Q: The target is an anti-sigma factor antagonist from Cyanobacteriota: MMSTQEFQLILLQPPERLDENGGSALETQLARLLPQKQALWVIDLAQVDFMDSAGLVSLVSGLKSARQIGCRLVLCNVQASVRLVLELTQLDSVFEIFDSL

The starting binder is a nanobody: QVQLVESGGGLVQAGGSLRLSCAASGRTDSIKAMGWFRQAPGKEREFVAAILWSIGFPYYADSVKGRFTISRDNAKNTVYLQMNSLKPEDTAVYYCAAPLPSPDYYISRESFDYWGQGTQVTVSS

A model of the two together, with the target as the first chain:
């Protein structure tokens, strides 16, 4: 039996704002990577201190795309302002969030 | 321009434990991940475990989940691989590796460009 399993990790580090522009850029980056099955997508939000509804829609779209192809999506380094938006929309229970330290 | 140095390999009985270390030096400020790979005689090098440096997020090959634990020490620029419940099939040269920074942020076996010299782990039955 030949195994085709490989380590495949995608690390995205969006810049300061997940708004209409930042969200669109994230979607574009994810779209280039969609053919990769069984990958782990890590979105490092360490630089992101602002998110509005357009950015949130982009994150949700990314999660839906990941689930459709069996890919795991993890958010990390979620700052307080972004975390508040996720909590107020109750999406903090939908996303897998990894808290460092 | 990163140097990686492994240590901690050796001979151990099946069921035993070993802890591998990999110290990184040089231009380490751009390292986003570090990982462990292994290669048994006559086989291709295979992924074992990786850790995302900034957040400590671990990721494991299925063959080692539950037995191996990867961790890191930011202050020492060192990654560790705690190997428990070792089996003869874990016998291999273990390599520490790190990727170059990449605008694509895709990290796979082919993305790892810095490699250590390797440390031998031999598990006897």
């Amino acid at each position: 039996m030949m195994s085709t399993q490989e380590f495949q990790l995608i690390l995205l580090q969006p810049p300061e704002r997940l708004d209409e522009n930042g969200g669109s850029a994230l979607e574009t980056q994810l779209a280039r990577l969609l053919p990769q099955k069984q990958a782990l997508w890590v979105i490092d939000l360490a630089q992101v201190d602002f998110m509005d509804s357009a950015g949130l829609v982009s994150l949700v779209s990314g999660l839906k795309s990941a689930r459709q192809i069996g890919c795991r999506l993890v958010l990390c380094n979620v700052q307080a302002s972004v975390r508040l938006v996720l909590e107020l929309t109750q999406l903090d229970s939908v996303f897998e969030i990894f808290d460092s330290l | 321009q990163v140097q990686l140095v492994e240590s901690g390999g050796g001979l151990v009985q099946a069921g035993g434990s070993l802890r591998l270390s990999c110290a990184a030096s040089g231009r380490t400020d751009s390292i986003k991940a570090m990982g462990w790979f292994r290669q048994a005689p006559g086989k291709e090098r295979e992924f074992v475990a990786a850790i995302l440096w900034s957040i400590g997020f671990p990721y494991y090959a299925d063959s080692v989940k539950g037995r191996f634990t990867i961790s890191r020490d930011n202050a020492k620029n060192t990654v560790y691989l705690q190997m428990n419940s070792l089996k003869p099939e874990d016998t291999a040269v273990y390599y520490c590796a790190a990727p170059l920074p990449s605008p694509d942020y895709y990290i796979s076996r082919e993305s790892f460009d810095y490699w250590g010299q390797g440390t031998q782990v031999t598990v006897s039955s």

Where do they meet?

A: Structures and outcomes here are computed rather than measured, with each effect judged from a predicted interface. Numbering is sequential along each chain, not by an antibody scheme. The binder's CDR2 loop covers a hydrophobic patch that includes target Leu40, Val42, Val74, Cys76 and Phe98. Its CDR3 loop makes backbone hydrogen bonds with the target strand carrying Leu9 and Leu11, and several binder side chains gather around target Phe7.

Q: Does I55S/Y59R/S108Y disrupt the binder's association with the target?

A: Yes, predicted association weakens, so the start remains the reference, the best design so far. In CDR2, binder Ile55 originally rests on target Cys76 and Phe98, and binder Tyr59 on target Phe7 and Leu40. Ser108 in CDR3 only grazes target Phe7. The variant has no reliable pose, so lost hydrophobic contact is only a possible cause.

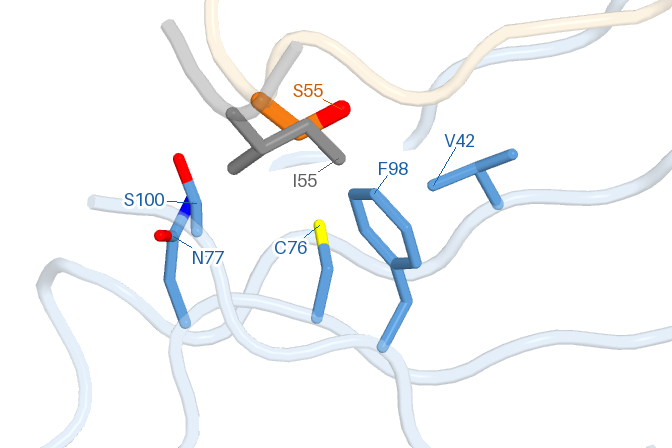
I55S near target Cys76 and Phe98, with the old side chain gray, the new one orange and target residues blue. Only one of the repeated predictions is pictured each time, with dashes for its possible hydrogen bonds; a bond that most other predictions lack is treated as absent in the text.

Q: If F57L/I107V/S108T were made, would binding suffer?

A: No, predicted binding would actually improve, and this becomes the reference. Leu57 in CDR2 keeps the phenylalanine's contacts with target Leu40, Val74 and Phe98. In CDR3, Val107 bonds to the backbone of target Leu11, where isoleucine pairs with target Leu9, while Thr108 stays peripheral. The pose shifts and binder Tyr106 reaches target Pro14, suggesting a better alignment along the strand.

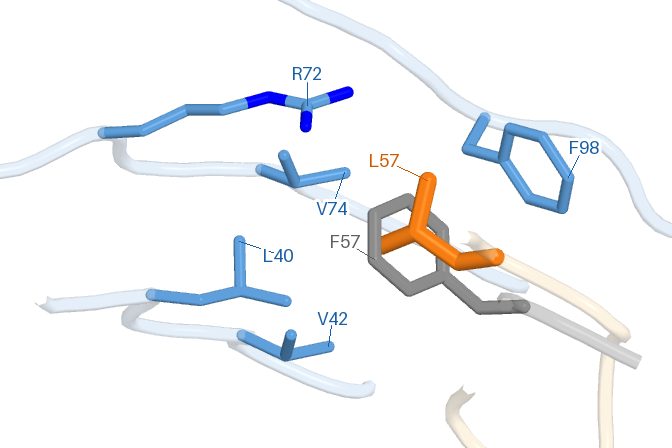
F57L beside target Leu40, Val74 and Phe98.

Q: Tell me plainly whether L57F/V107I helps or harms binding.

A: It harms predicted binding. Binder Phe57 covers the same patch as leucine, but binder Ile107 returns to target Leu9, and binder Tyr106 leaves target Pro14. Only S108T remains from the previous trial, so that mutation alone does not reproduce the gain.

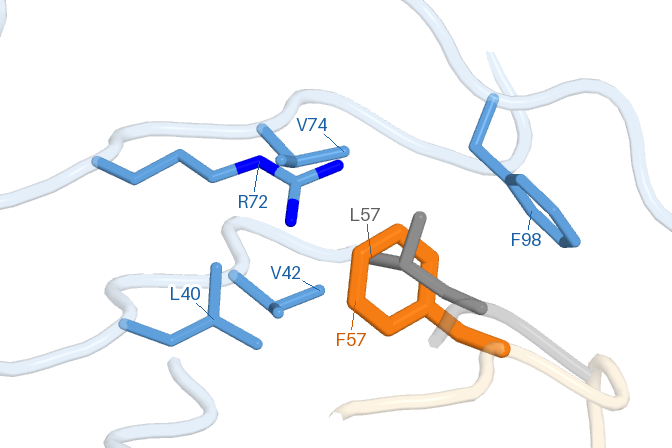
L57F among target Leu40, Val74 and Phe98.

Q: Does I55S/L57F disrupt association?

A: Yes, severely, in the prediction. The reference's Ile55 lies against target Cys76, Phe98 and Ser100, and its Leu57 against the neighbouring hydrophobic residues. A small polar residue plus a larger ring may fit this arrangement poorly, but the variant cannot be placed with confidence.

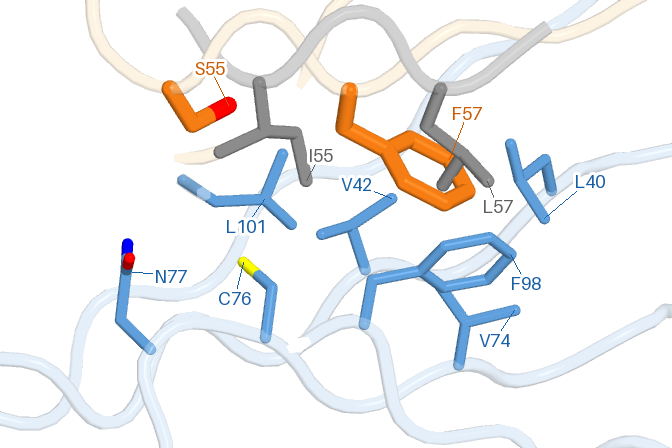
I55S/L57F with target Leu40, Val74, Cys76 and Phe98.

Q: If I55S/Y59R/V107I were made, would binding suffer?

A: Yes, predicted binding would suffer greatly. The mutations alter binder Ile55 at target Cys76, binder Tyr59 at target Phe7, Gln38, Leu40 and Arg72, and binder Val107 at target Leu11. No dependable pose emerges to show which change matters.

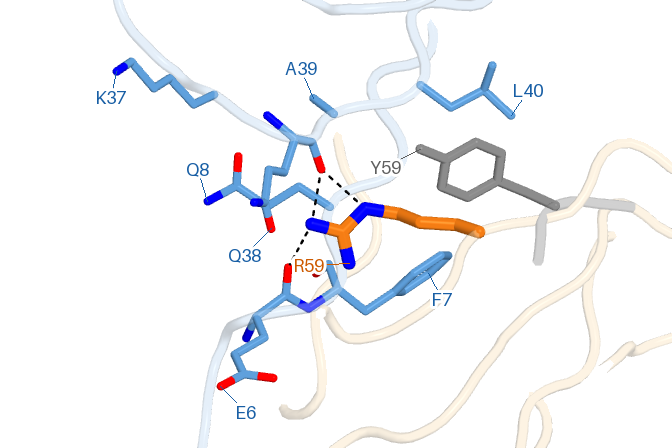
Y59R near target Phe7, Gln38 and Leu40.

Q: Does Y59R/V107I, without the serine, help or harm?

A: It harms modelled binding badly, again leaving the pose uncertain. Keeping binder Ile55 is therefore no rescue. Replacing the ring of binder Tyr59 with a positive charge near target Arg72 might be unfavorable in this arrangement, though the trial does not isolate it.

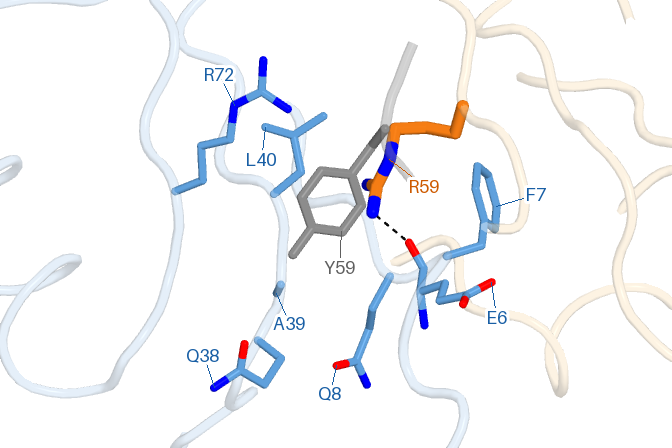
Y59R with target Phe7, Leu40 and Arg72.

Q: Does A50I/R109F disrupt association?

A: No, predicted association is about the same, and the reference stays. Position 50 in CDR2 touches target Phe7 with either side chain. In CDR3, Arg109 leans on target Ile10, whereas Phe109 contacts target Leu9 and bonds to its backbone. Binder Glu110 loses its own bond to that residue, so gains and losses may cancel.

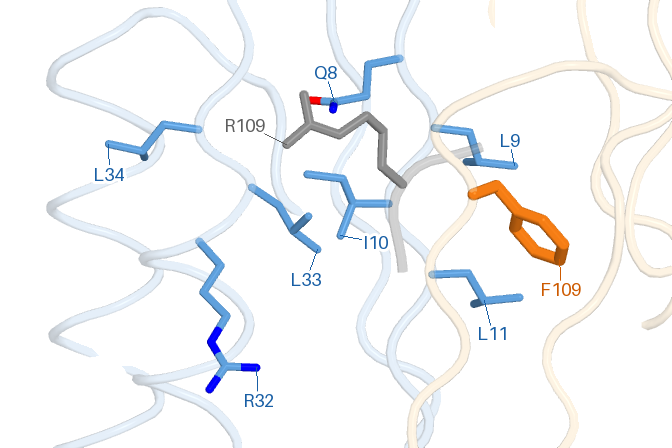
R109F beside target Leu9 and Ile10.

Q: If I55S/L57F/V107I were made, would binding suffer?

A: No, it is predicted to hold steady, in a different pose, and the reference is unchanged. Binder Ser55 keeps only target Cys76, binder Phe57 adds target Val42 and Cys76, and binder Ile107 pairs with target Leu9. I55S/L57F fares far worse without V107I, so what CDR2 tolerates appears to depend on CDR3.

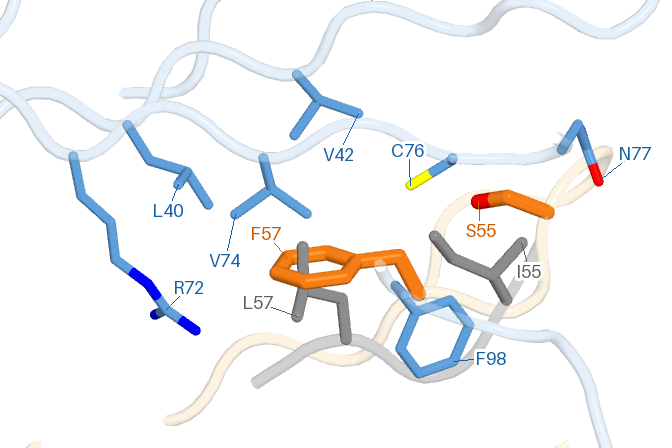
I55S/L57F among target Val42, Val74, Cys76 and Phe98.

Q: Tell me plainly whether L57F/Y105T/V107I helps or harms.

A: It harms, by prediction. In CDR3, Tyr105 hardly reaches the target, while Thr105 hydrogen-bonds to target Leu11. Binder Phe57 also adds target Val42. Yet binder Ile107 pairs with target Leu9 and binder Tyr106 loses target Pro14, so the new contacts seem to come with the less favorable starting alignment.

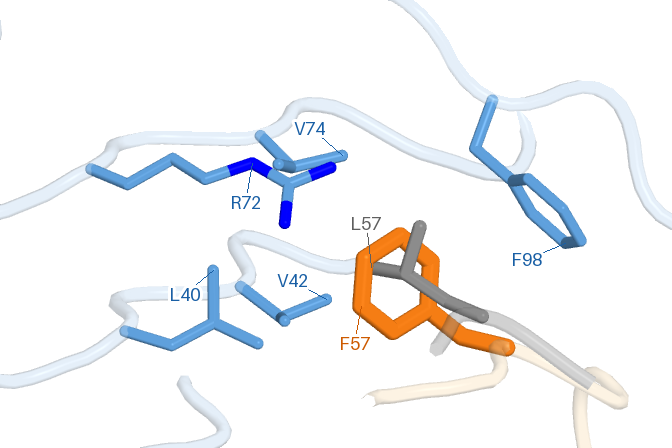
L57F near target Leu40, Val42, Val74 and Phe98.

Q: Does Y59R/Y105P/T108Y disrupt association?

A: No, predicted association is promoted, and this becomes the reference. Binder Tyr108 lies against target Leu11 and pairs with its backbone, where threonine only skims the strand. Binder Arg59 bonds to the backbone of target Phe7 and lacks the tyrosine's contact with target Arg72. Binder Pro105 remains marginal, though its rigidity may shape the loop. As the pose shifts, binder Tyr106 gains a backbone bond to target Gln13, while binder Leu57 leaves target Leu40 and Val74. No single mutation can take the credit.

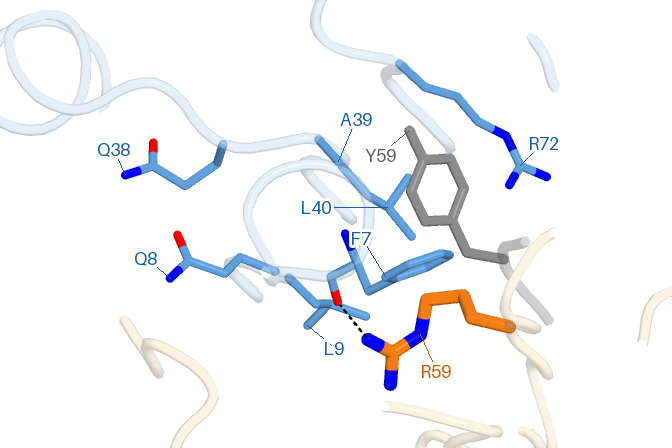
Y59R beside target Phe7, Leu9 and Leu40.

Q: If P58I/V107Y/R109L were made, would binding suffer?

A: Yes, a large loss is predicted, with no trustworthy pose. In the reference, Pro58 of CDR2 sits on target Phe98, binder Val107 fits against target Leu12 and Gln29, and binder Arg109 hydrogen-bonds to target Gln36. Leucine's side chain cannot make that bond, and tyrosine may crowd the valine's space.

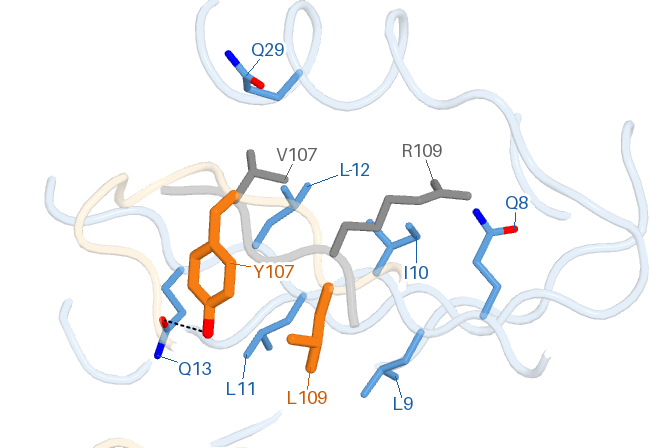
V107Y/R109L along target Ile10, Leu12 and Gln29.

Q: Plainly, does G56V/L57W/Y106D help or harm?

A: It does great harm to predicted binding. In CDR2, Trp57 covers more hydrophobic surface than leucine, while Val56 loses the glycine's faint contacts. In CDR3, Asp106 keeps the backbone bond to target Gln13 but loses the tyrosine's contacts with target Leu12, Pro14, Pro15 and Gln29, and its bond to target Leu26. A short, charged side chain probably suits that largely nonpolar niche poorly.

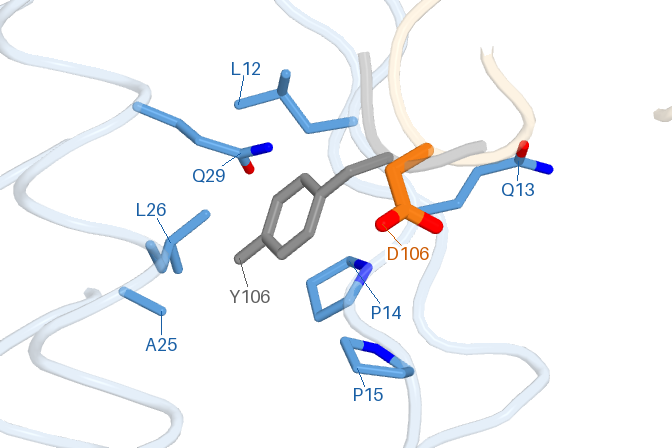
Y106D amid target Leu12, Pro14, Pro15, Leu26 and Gln29.

Q: Does L57F/R59Y/Y106K disrupt association?

A: Yes, modelled association is heavily disrupted. Binder Phe57 regains target Leu40 and Val74, and binder Tyr59 rests on target Phe7 instead of hydrogen-bonding to it. Binder Lys106, however, merely brushes the strand, and binder Glu110 loses its bond to target Leu9. Again, broader CDR2 contact does not appear to offset losing the CDR3 tyrosine.

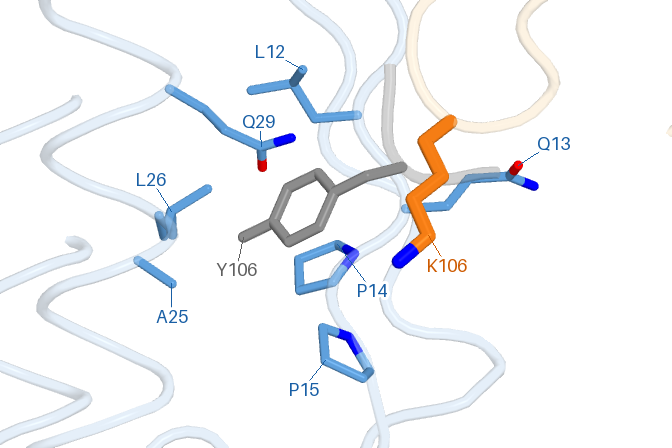
Y106K near target Leu12, Gln13 and Pro14.

Q: If L52R/Y108F were made, would binding suffer?

A: Yes, it is expected to suffer severely, and the pose is unresolved. Leu52 in CDR2 normally nestles against target Leu9 and Val42, where burying a charge would probably be costly. Binder Phe108 keeps the ring that could meet target Leu11, making it the milder change chemically, but the effects are not separated.

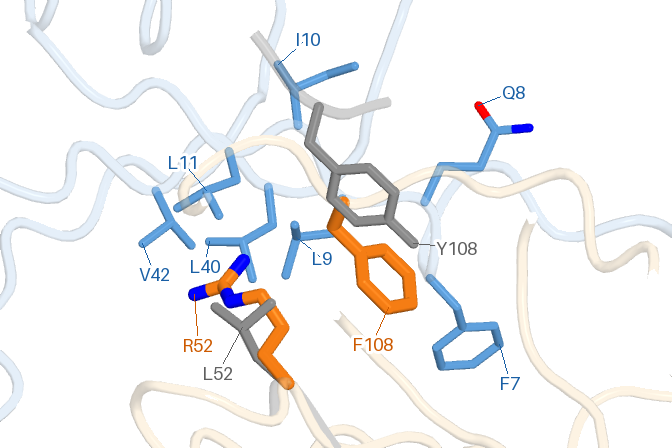
L52R/Y108F laid onto the earlier design's pose, near target Leu9, Leu11 and Val42.

Q: Tell me whether R59P/P105S/V107N helps or harms.

A: It harms predicted binding sharply, and no credible placement results. Proline removes binder Arg59's reach to target Phe7 and may distort the backbone. Serine may loosen CDR3 near target Gln13, and asparagine puts a polar group where binder Val107 meets target Leu12. Any of these could contribute.

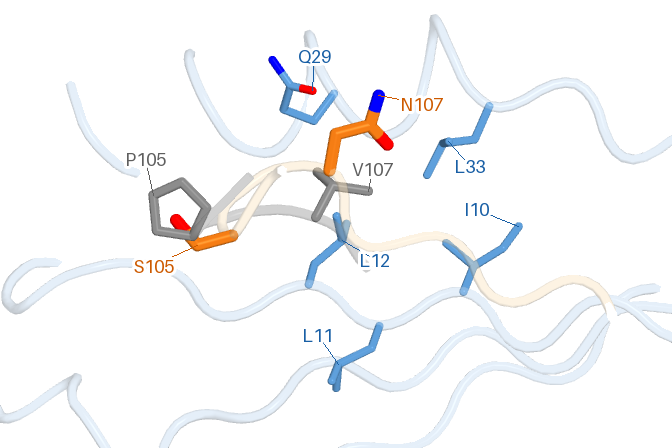
P105S/V107N with target Leu11, Leu12 and Gln29.

Q: Does I55Q/R59K/Y106M disrupt association?

A: Yes, predicted association falls steeply despite new hydrogen bonds. Binder Gln55 leaves target Phe98 and bonds to target Asp44, while binder Lys59 bonds to target Gln8 and Gln38 instead of Phe7. Binder Met106 still touches target Pro14 and Gln29 but loses target Leu12, Pro15 and the bond to Leu26. Hydrophobicity alone may not replace the tyrosine's ring and hydroxyl.

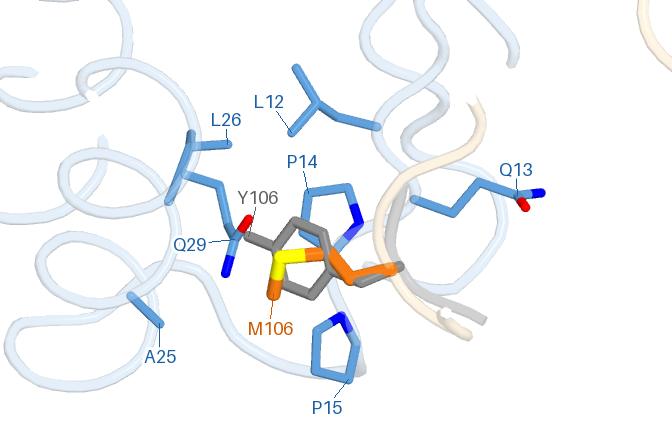
Y106M among target Pro14, Pro15, Leu26 and Gln29.

Q: If L52K/Y108K were made, would binding suffer?

A: Yes, computed binding would suffer greatly. Both lysines replace residues with nonpolar partners: target Leu9 and Val42 for binder Leu52, and target Leu11 for binder Tyr108. The new contacts are uncertain, but the result fits the earlier suggestion that this surface disfavors charge.

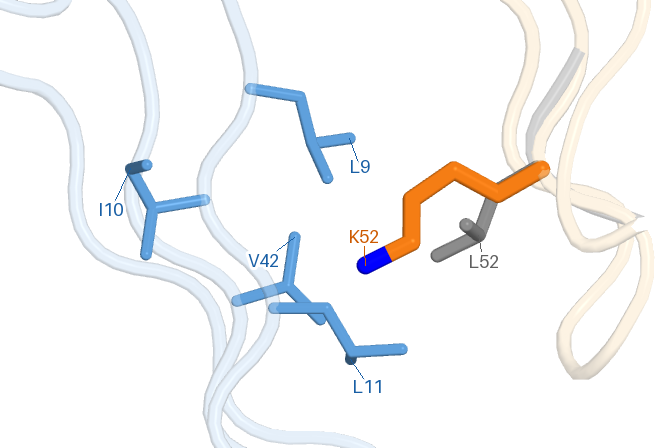
L52K laid onto the earlier design's pose, beside target Leu9 and Val42.

Q: On the present reference, does I55S/L57F help or harm?

A: It helps predicted binding, and this becomes the reference. Where binder Leu57 reaches only target Phe98, phenylalanine also spans target Leu9, Leu40, Val42 and Val74. Binder Ser55 retains only target Cys76, but neighbouring binder Ser54 gains hydrogen bonds to target Asp44 and Asn77, perhaps because the loop can settle closer. The same pair fares far worse before Y59R/Y105P/T108Y, so its value depends on its surroundings.

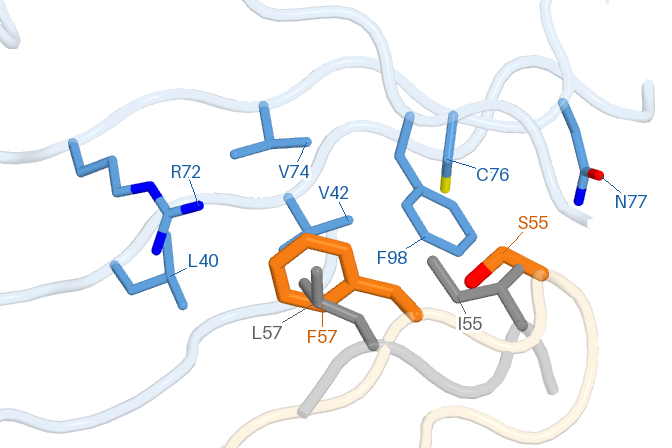
I55S/L57F with target Leu40, Val42, Val74, Cys76 and Asn77.

Q: Does S55T/Y106T/Y108S disrupt association?

A: Yes, drastically in the prediction, with no reliable pose. Threonine adds a methyl group at binder position 55, beside target Cys76. The other mutations strip the rings from binder Tyr106, in the niche by target Pro14, and binder Tyr108, at target Leu11. Losing that much surface is the likelier cause.

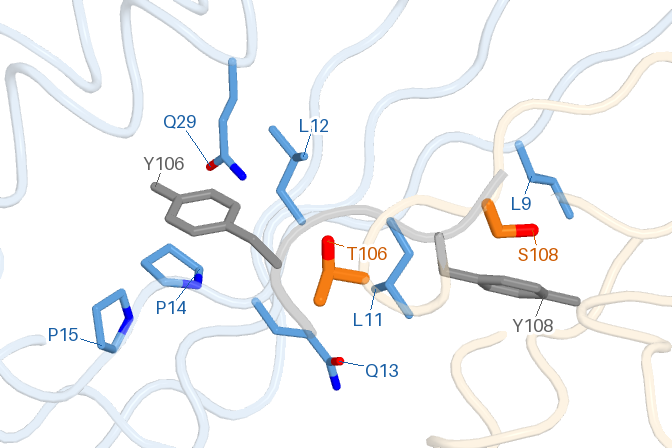
Y106T/Y108S near target Leu11, Pro14, Pro15 and Gln29.

Q: Which design is best overall?

A: The one carrying I55S/Y59R/Y105P/I107V/S108Y, which has a confidently modelled interface and is predicted to bind far better than the start. It contains all the mutations of the unsuccessful first trial, now accompanied by Y105P/I107V.

Its sequence is: QVQLVESGGGLVQAGGSLRLSCAASGRTDSIKAMGWFRQAPGKEREFVAAILWSSGFPRYADSVKGRFTISRDNAKNTVYLQMNSLKPEDTAVYYCAAPLPSPDPYVYRESFDYWGQGTQVTVSS

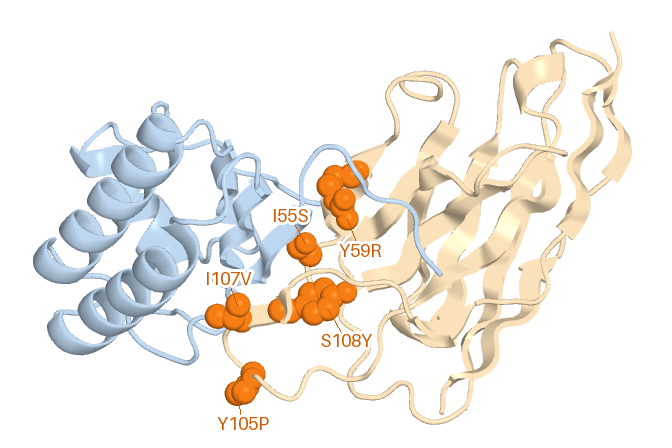
The whole final complex, with the target pale blue, the binder pale orange and side chains that differ from the start as orange spheres.

Q: What does this target want from a binder?

A: The predictions favor a CDR3 that pairs with the target's strand, joining the backbones of binder Tyr106, Tyr108 and Glu110 to target Gln13, Leu11 and Leu9, respectively. They favor tyrosine at binder position 106, filling the niche by target Pro14 and Pro15 and bonding to the backbone of target Leu26. Alongside it, the binder has a compact Val107, a ring at 108 and Arg109 reaching target Gln36.

In CDR2, they favor Leu52, Phe57 and Pro58 over the hydrophobic patch, with Arg59 lying along target Leu9 and Leu40. At the patch's edge, a small binder Ser55 accompanies binder Ser54's bonds to target Asp44 and Asn77.

They disfavor charge at binder position 52, replacing binder Tyr106, and small or charged residues in place of binder Tyr108, although each lesson comes from combined mutations. The preferences at binder positions 55, 57 and 59 appear to depend on how CDR3 sits, so the two loops are best judged together.